The target was a FeoA family protein from Alphaproteobacteria.

Target sequence: MTARICLGDTPCGFCGTIAAITVDGAHNGIPPAEIERRLLELGFVEGARVEVLHEGPVGKDPIAVRVDNATIALRRREAMSILVV

Starting nanobody, numbered sequentially rather than by an antibody scheme: EVQLVESGGGLVQAGDSLRLSCTASGRISSNYDMAWFRQAPGKEREFVSVILQGIGFIDYADSVRGRFSISADSAKNTVYLQMNSLKPEDTAVYYCAVTNEPADLILEAEGEYDHWGQGTQVTVSS

Folding the sequences together gives this model.
């Protein structure tokens, strides 16, 4: 069973583990490698635990996410690059 | 072009309460994110609390959780920090900070915030 999903598709309250970072296109003109680097700098690394703490009232966006010891405000569009199990 | 003014600091005794205010003016959106940081003598500035007004998210440093509460009055562009059960360890200059950039932020990191107030002194005697 393959249970990898995008963090950007997860509901508030989701808890999981980061399986991979997969960036498949430019984002506001930013190259995929730079997007990956930014996500890694925020703490989104393979094996890190992640919890979706909160979501906005309109469009359920942005989300507040706990990654290990840091709390990140993140748009679901950017969270689509983060695969979780 | 954003200006922040903190107020409400002072000298109090352990166990007392204080309410800090931070009023924002200038070119700021109605959904700005605001955080409180504090700096004790000889220490680095540390995160205290944050409110993400656009999404209604509130968080606190563990050292103040349950004692401090953050709230906002958007009509006055003012964020409050209610500090209860104050301890000598809470002695610090308290700063408010804002950003209009609501995403890709480490909320506890001071470098994520664009504008800072001048600070208000809180002193808690034992």
């Amino acid at each position: 069973m393959t249970a990898r999903i995008c963090l950007g598709d997860t509901p508030c309250g989701f808890c999981g583990t980061i399986a991979a970072i997969t960036v498949d296109g430019a984002h506001n003109g930013i190259p995929p490698a730079e997007i990956e680097r930014r996500l890694l700098e925020l703490g989104f690394v393979e094996g890190a635990r992640v919890e979706v703490l909160h979501e906005g009232p309109v469009g359920k966006d942005p989300i507040a996410v706990r990654v290990d010891n840091a709390t990140i405000a993140l748009r679901r569009r950017e969270a689509m690059s983060i695969l979780v199990v | 072009e954003v200006q922040l003014v903190e107020s409400g600091g002072g000298l109090v005794q352990a166990g007392d309460s204080l309410r800090l205010s931070c009023t924002a003016s200038g070119r700021i959106s109605s959904n700005y994110d605001m955080a409180w940081f504090r700096q004790a003598p000889g220490k680095e500035r540390e995160f205290v609390s944050v409110i993400l007004q656009g999404i209604g998210f509130i968080d606190y440093a563990d050292s103040v959780r349950g004692r401090f509460s953050i709230s906002a009055d958007s009509a006055k562009n003012t964020v409050y920090l209610q500090m209860n059960s104050l301890k000598p360890e809470d002695t610090a200059v308290y700063y408010c900070a804002v950003t209009n950039e609501p995403a890709d932020l480490i909320l506890e990191a001071e470098g994520e915030y664009d504008h800072w107030g001048q600070g208000t002194q809180v002193t808690v005697s034992s």

All structures and binding outcomes here were computed predictions, with no experimental support.

## Variant 1

With the binder replacements p.Phe57Leu, p.Leu107Val and p.Glu112Asp, binding was predicted to be poorer than for the starting design. They shrank a hydrophobic side chain in the CDR2 loop, and a hydrophobic and an acidic one in CDR3. Neither design could be placed reliably on the target, so contacts could not explain the result. The starting design remained the current lead.

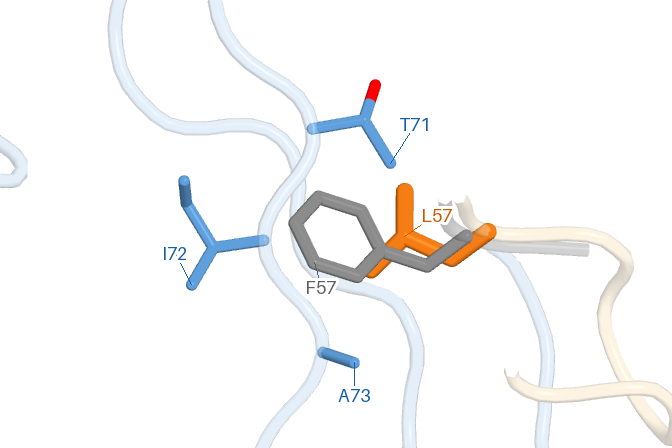
Overlay of binder p.Phe57Leu, with the old side chain in gray, the new one in orange, and target Thr71, Ile72 and Ala73 in blue. Each close-up shows one of several predicted models, with close polar atoms joined by dashes; a bond that most other predictions lack is treated as absent in the text.

## Variant 2

The predicted interface for p.Phe57His with p.Asp104Tyr was worse than that of the current lead. The binder gained a more polar ring in CDR2 and traded a small acid for a large aromatic in CDR3. Its position on the target stayed uncertain.

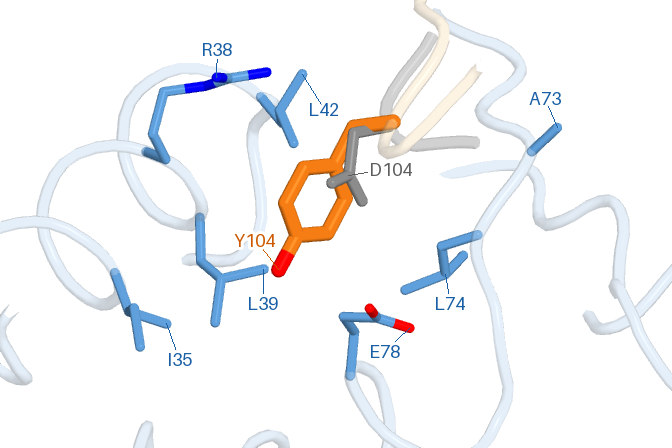
Binder p.Asp104Tyr with target Arg38, Leu39, Leu42 and Leu74.

## Variant 3

The computed outcome of p.Phe57Leu, p.Glu101Asp and p.Ala103Ser was a less stable complex than the current lead's. These removed an aromatic ring from CDR2, while shortening an acid and adding a hydroxyl in CDR3. No dependable contacts emerged to explain the decline.

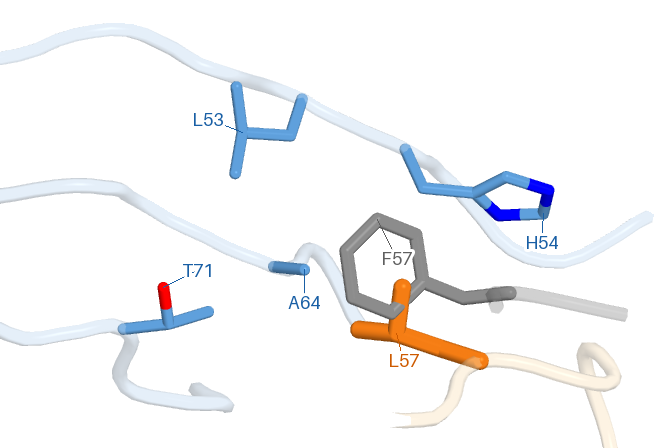
Binder p.Phe57Leu with target Leu53, His54, Ala64 and Thr71.

## Variant 4

Together, p.Gly56Ser, p.Leu105Trp and p.Leu107Ala seemed to hurt predicted binding relative to the current lead. CDR2 lost a flexible glycine, and CDR3 gained bulk at one position while losing it at another. With the binding mode unresolved, no single replacement could be blamed.

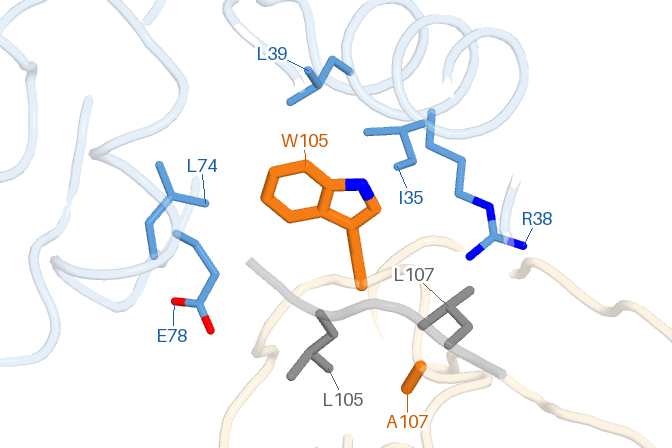
Overlay of binder p.Leu105Trp and p.Leu107Ala with target Ile35, Arg38, Leu39 and Leu74.

## Variant 5

Following p.Asp104Glu, p.Leu105Met and p.Leu107Gly, the nanobody was expected to bind more weakly than the current lead. CDR3 kept its charge but acquired more flexible side chains and a freer backbone. A looser loop may have been costlier to order, although no trustworthy complex was available to support that inference.

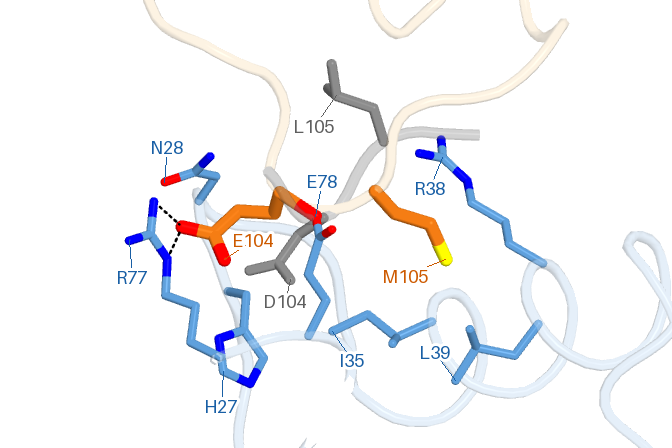
Overlay of binder p.Asp104Glu and p.Leu105Met with target Ile35, Arg38, Leu39 and Glu78.

## Variant 6

According to the structural model, p.Ile55Val, p.Asp104Asn and p.Glu108Gly decreased binding relative to the current lead. They trimmed a hydrophobic side chain in CDR2 and removed two negative charges from CDR3. The contacts were again too uncertain to interpret.

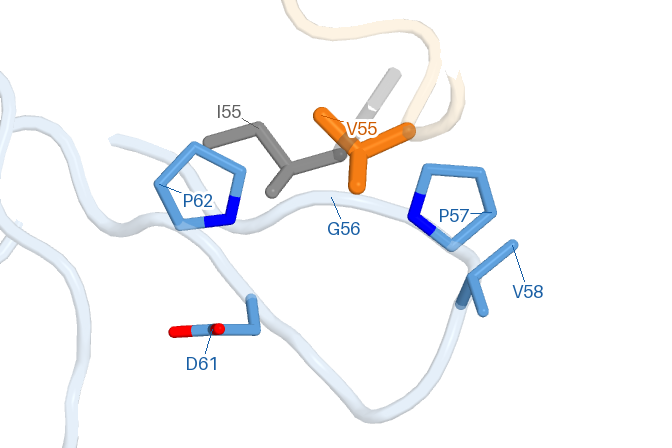
Overlay of binder p.Ile55Val with target Gly56, Pro57 and Pro62.

## Variant 7

With p.Gly54Ser, p.Ile106Leu and p.Leu107Val, binding was expected to be poorer than for the current lead. A CDR2 glycine gained a side chain, and two aliphatic CDR3 residues changed their branching. These modest changes left the docking unsettled and the loss unexplained.

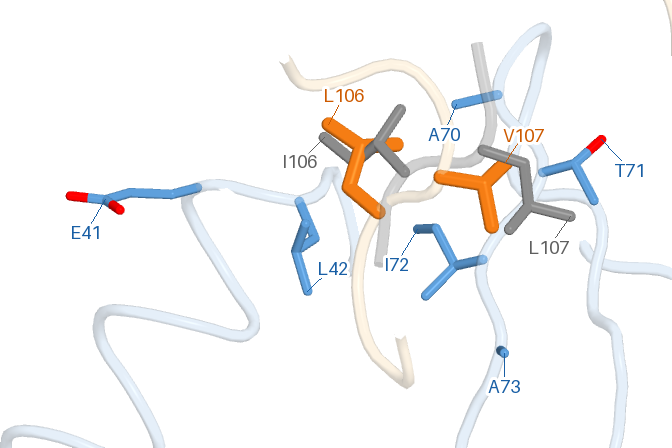
Binder p.Ile106Leu and p.Leu107Val with target Leu42, Ala70, Thr71 and Ile72.

## Variant 8

The modelled interface for p.Asp104Ala with p.Leu107Val was worse than the current lead's. Both CDR3 side chains became smaller, and one lost its charge. Removing that acid did not yield a well-defined complex in this combination.

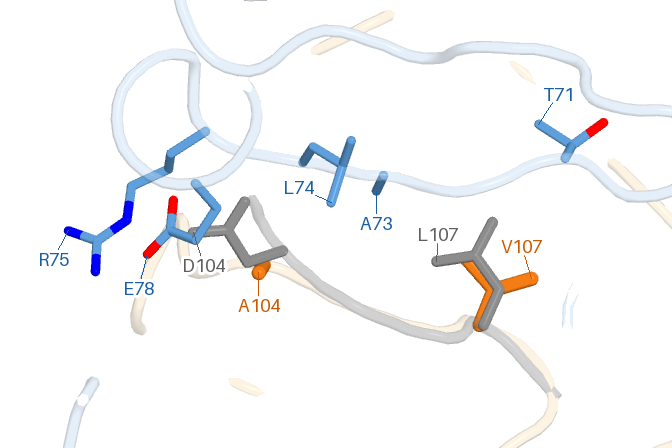
Overlay of binder p.Asp104Ala and p.Leu107Val with target Thr71, Ala73, Leu74 and Glu78.

## Variant 9

The predicted outcome of p.Pro102Val and p.Ala103Ser was a more stable complex, and this variant became the current lead. For the first time, the nanobody could be placed with confidence. In CDR3, binder Ser103 rested against target Leu74, while binder Val102 only grazed target Pro62, Ala73 and Arg75.

Further along, binder Asp104 and Leu107 made backbone-to-backbone hydrogen bonds with target Ala73 and Thr71, respectively, laying CDR3 alongside a target strand. Proline restricts the backbone, so its removal may have allowed this pairing, but the two replacements were not tested singly.

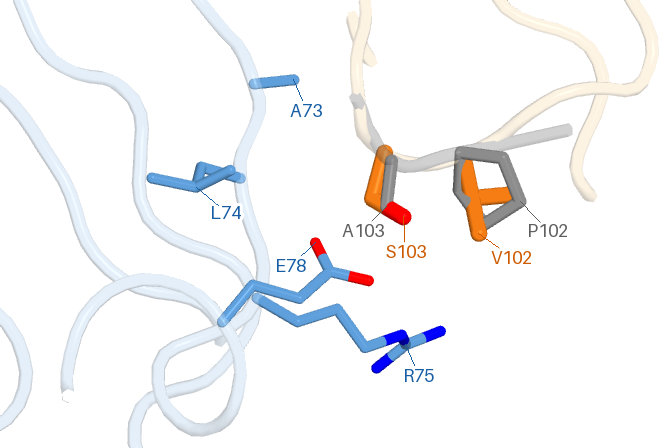
Binder p.Pro102Val and p.Ala103Ser with target Ala73, Leu74, Arg75 and Glu78.

## Variant 10

The combination of p.Ile55His, p.Asp104His and p.Glu108Leu seemed to hurt predicted binding badly, and the complex lost its definition. In the current lead, binder Ile55 lay against target His54, Gly56, Pro57 and Pro62, binder Asp104 paired with the backbone of target Ala73, and binder Glu108 hydrogen-bonded to both backbone and side chain of target Thr71.

Leucine could not supply the glutamate's hydrogen bonds, and a polar histidine perhaps suited the two target prolines less well than isoleucine. The individual costs remained unknown.

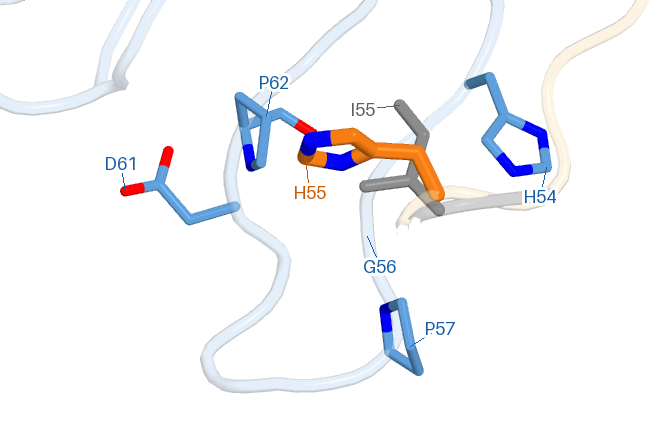
Overlay of binder p.Ile55His with target His54, Gly56, Pro57 and Pro62.

## Variant 11

Following p.Phe57Tyr, p.Val102Pro and p.Leu107Phe, the nanobody was predicted to bind far more weakly than the current lead, and could no longer be placed reliably. Binder Phe57 had touched target Leu53, His54, Ala64 and Thr71, and binder Leu107 had also leaned on that threonine. Enlarging both may have crowded this surface. The restored proline was another suspect, since no design carrying it had docked convincingly.

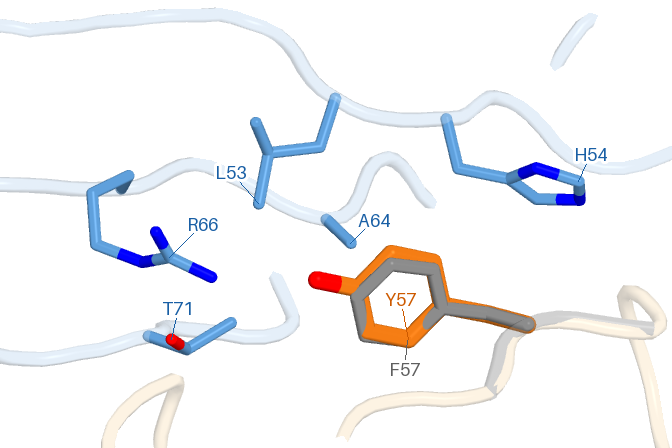
Overlay of binder p.Phe57Tyr with target Leu53, His54, Ala64 and Thr71.

## Variant 12

In the structural model, p.Phe57Leu, p.Asp104Leu and p.Ile106His increased binding, and all three passed into the current lead. Binder Asp104 had offered only a backbone hydrogen bond with target Ala73. Leucine kept it, added another from its backbone to target Arg38, and nestled among target Arg38, Leu39, Leu42, Leu74 and Glu78. Burying a hydrophobic side chain in this leucine-rich pocket between helices and strand was a plausible, though not isolated, source of the gain.

Binder Leu57 retained target His54 and Ala64 but lost Leu53 and Thr71. Binder His106 kept target Ile72 and exchanged Leu42 for Ala70. Elsewhere, binder Ile55 gained target Glu55 and Ala64 while losing Pro57 and its hydrogen bond to His54. Binder Val102 settled against target Ala73, and binder Ser103 left target Leu74.

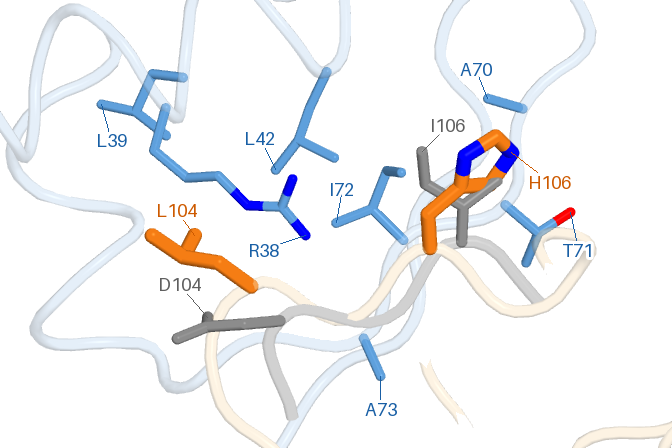
Binder p.Asp104Leu and p.Ile106His with target Arg38, Leu39, Leu42, Ala70 and Ile72.

## Variant 13

With p.Gly54Pro, p.Ile55Val and p.Leu104Val, binding was predicted to be far poorer than for the current lead, and no reliable complex remained. Binder Gly54 had only skimmed target Gly56 and Pro57, but proline there may have distorted CDR2. The valines shortened two well-packed side chains, perhaps leaving binder position 55 short of target Pro62 and Ala64, and binder position 104 unable to fill its pocket.

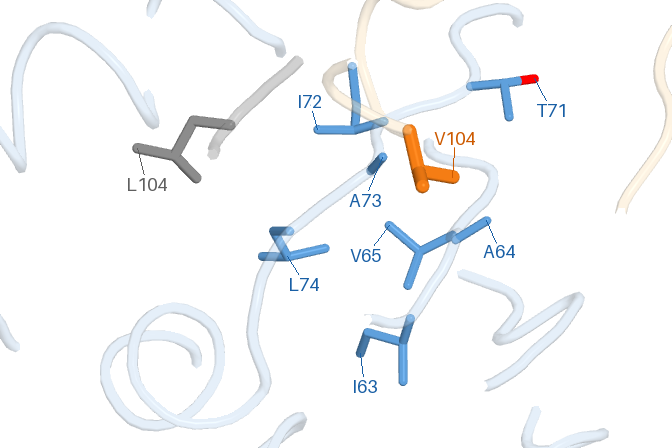
Overlay of binder p.Leu104Val with target Ile63, Val65, Ile72 and Leu74.

## Variant 14

The computed interface for p.Gly54Pro with p.Leu105Phe was far worse than the current lead's, and the placement again became uncertain. Binder Leu105 had bonded to target Ala73 backbone to backbone, which phenylalanine could also do unless its ring displaced the loop. A second large loss involving binder Pro54 suggested that CDR2 needed glycine's flexibility, although proline was never introduced alone.

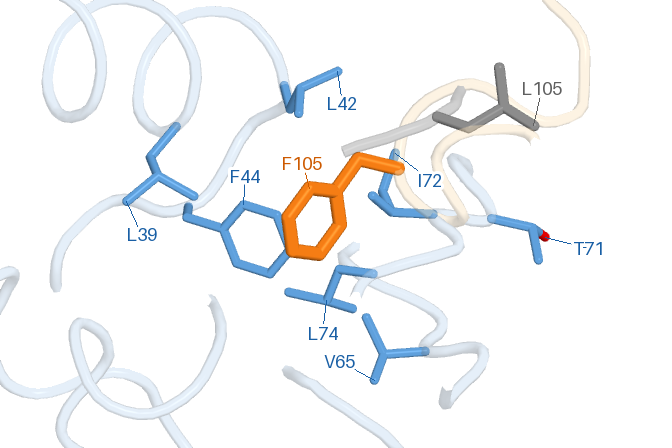
Overlay of binder p.Leu105Phe with target Leu39, Leu42, Phe44 and Ile72.

## Variant 15

The modelled outcome of p.Ile55Thr, p.Leu104Ile and p.Leu105Thr was a less stable complex than the current lead's. Binder Ile104 still reached target Arg38, Leu39 and Glu78, but lost Leu42, Leu74 and the backbone bond with Ala73. Because leucine and isoleucine are isomers, this suggested that the pocket was sensitive to shape.

Binder Thr55 touched only target Asp61 and Pro62, a smaller patch than isoleucine had covered. Binder Thr105 preserved its backbone bond with target Ala73, against which binder Leu107 now packed in place of Val102.

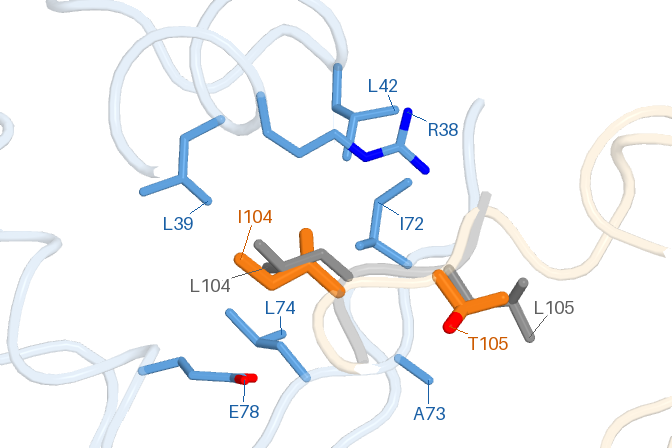
Binder p.Leu104Ile and p.Leu105Thr with target Arg38, Leu39, Leu42, Ala73 and Leu74.

## Variant 16

Together, p.Asn31Asp, p.Asp33Pro and p.Leu107Val seemed to help predicted binding greatly, making this variant the current lead. The replaced residues' own contacts did not explain why. Binder positions 31 and 33, in CDR1, had no consistent target contact before or after, and binder Val107 kept leucine's packing and backbone bond with target Thr71.

The gains appeared elsewhere. The backbone of binder Gly56 bonded to target His54, and binder Leu57 reached target Thr71. Binder Val102 gave up packing against target Ala73 and paired with the backbone of target Leu74. The CDR1 replacements may have repositioned the neighboring loops, but their effect could not be separated from the valine's.

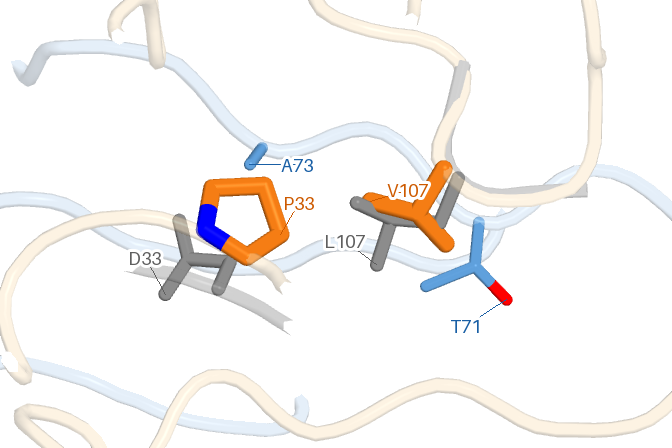
Binder p.Leu107Val and p.Asp33Pro with target Thr71 and Ala73.

## Variant 17

Following p.Gly54Trp, p.Leu57Asn and p.Val107His, the nanobody was expected to bind far more weakly than the current lead, and its binding mode became unclear. Binder Leu57 had covered target His54 and Thr71, and binder Val107 had lain against the same threonine. Polar replacements may have spoiled this packing, while tryptophan imposed bulk where CDR2 had had no side chain.

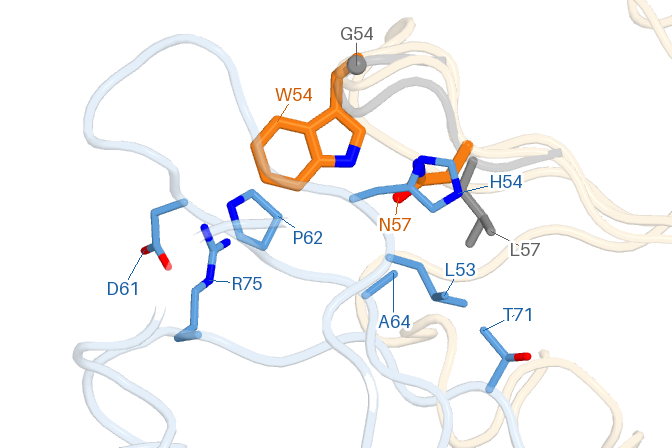
Overlay of binder p.Gly54Trp and p.Leu57Asn with target His54, Pro62, Ala64 and Thr71.

## Variant 18

According to the model, p.Leu52Ile, p.Gly54Ser and p.Glu108Arg sharply decreased binding relative to the current lead. Binder Ile52, like leucine, only brushed target Ala73, and binder Ser54 made only glancing contacts. Binder Arg108, however, lost the glutamate's hydrogen bonds and packing with target Thr71 and found no steady partner.

The salt bridge from binder Asp59 to target Arg66 also disappeared, as did the backbone bonds of binder Gly56 and Val102, although binder Asp31 gained contact with target Pro62. Losing the glutamate was a plausible but unproven cause.

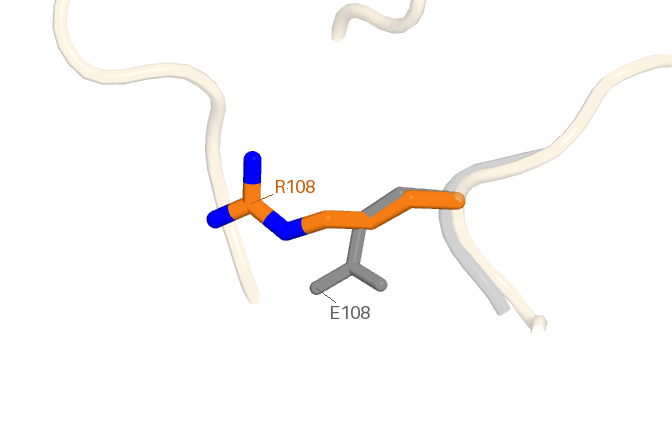
Overlay of binder p.Glu108Arg, with no target residue near enough to draw.

## What the predictions favored

The best design was variant 16, predicted to bind far better than the start through a confidently modelled interface. It carried p.Asn31Asp, p.Asp33Pro, p.Phe57Leu, p.Pro102Val, p.Ala103Ser, p.Asp104Leu, p.Ile106His and p.Leu107Val.

Final sequence: EVQLVESGGGLVQAGDSLRLSCTASGRISSDYPMAWFRQAPGKEREFVSVILQGIGLIDYADSVRGRFSISADSAKNTVYLQMNSLKPEDTAVYYCAVTNEVSLLHVEAEGEYDHWGQGTQVTVSS

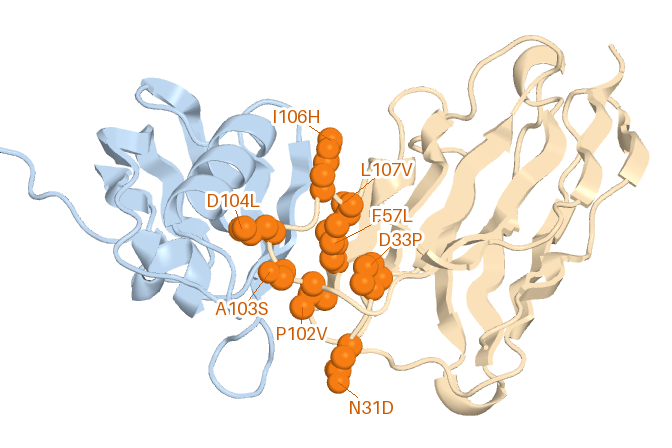
The whole final complex, with the target in pale blue, the binder in pale orange and side chains differing from the start as orange spheres.

Every variant combined replacements, so preferences at single positions remained inferences. Context also mattered: binder Leu57, Ser103 and Val107 each appeared in a poorer variant before joining a better one.

The predictions favored a CDR3 that paired with target Thr71 to Leu74 through the backbone of binder positions 102, 104, 105 and 107. Leucine at binder position 104 best suited the pocket lined by target Leu39, Leu42 and Leu74. Beside it, binder His106 covered target Ala70 and Ile72, and the aliphatic binder Val107 met target Thr71. In CDR2, hydrophobic binder Ile55 and Leu57 covered the surface around target His54.

Polar contacts framed this core. Binder Ser103 hydrogen-bonded to target Glu78 and binder Glu108 to target Thr71, while the acidic binder Asp59 and Glu112 formed salt bridges with target Arg66 and Arg38, respectively.

On the binder, the predictions favored keeping Asp31 and Pro33 despite their lack of steady contacts, along with Gly54, Ile55, Leu105 and Glu108. They argued against proline at 102, polar or β-branched side chains at 104, and bulky rings at 107.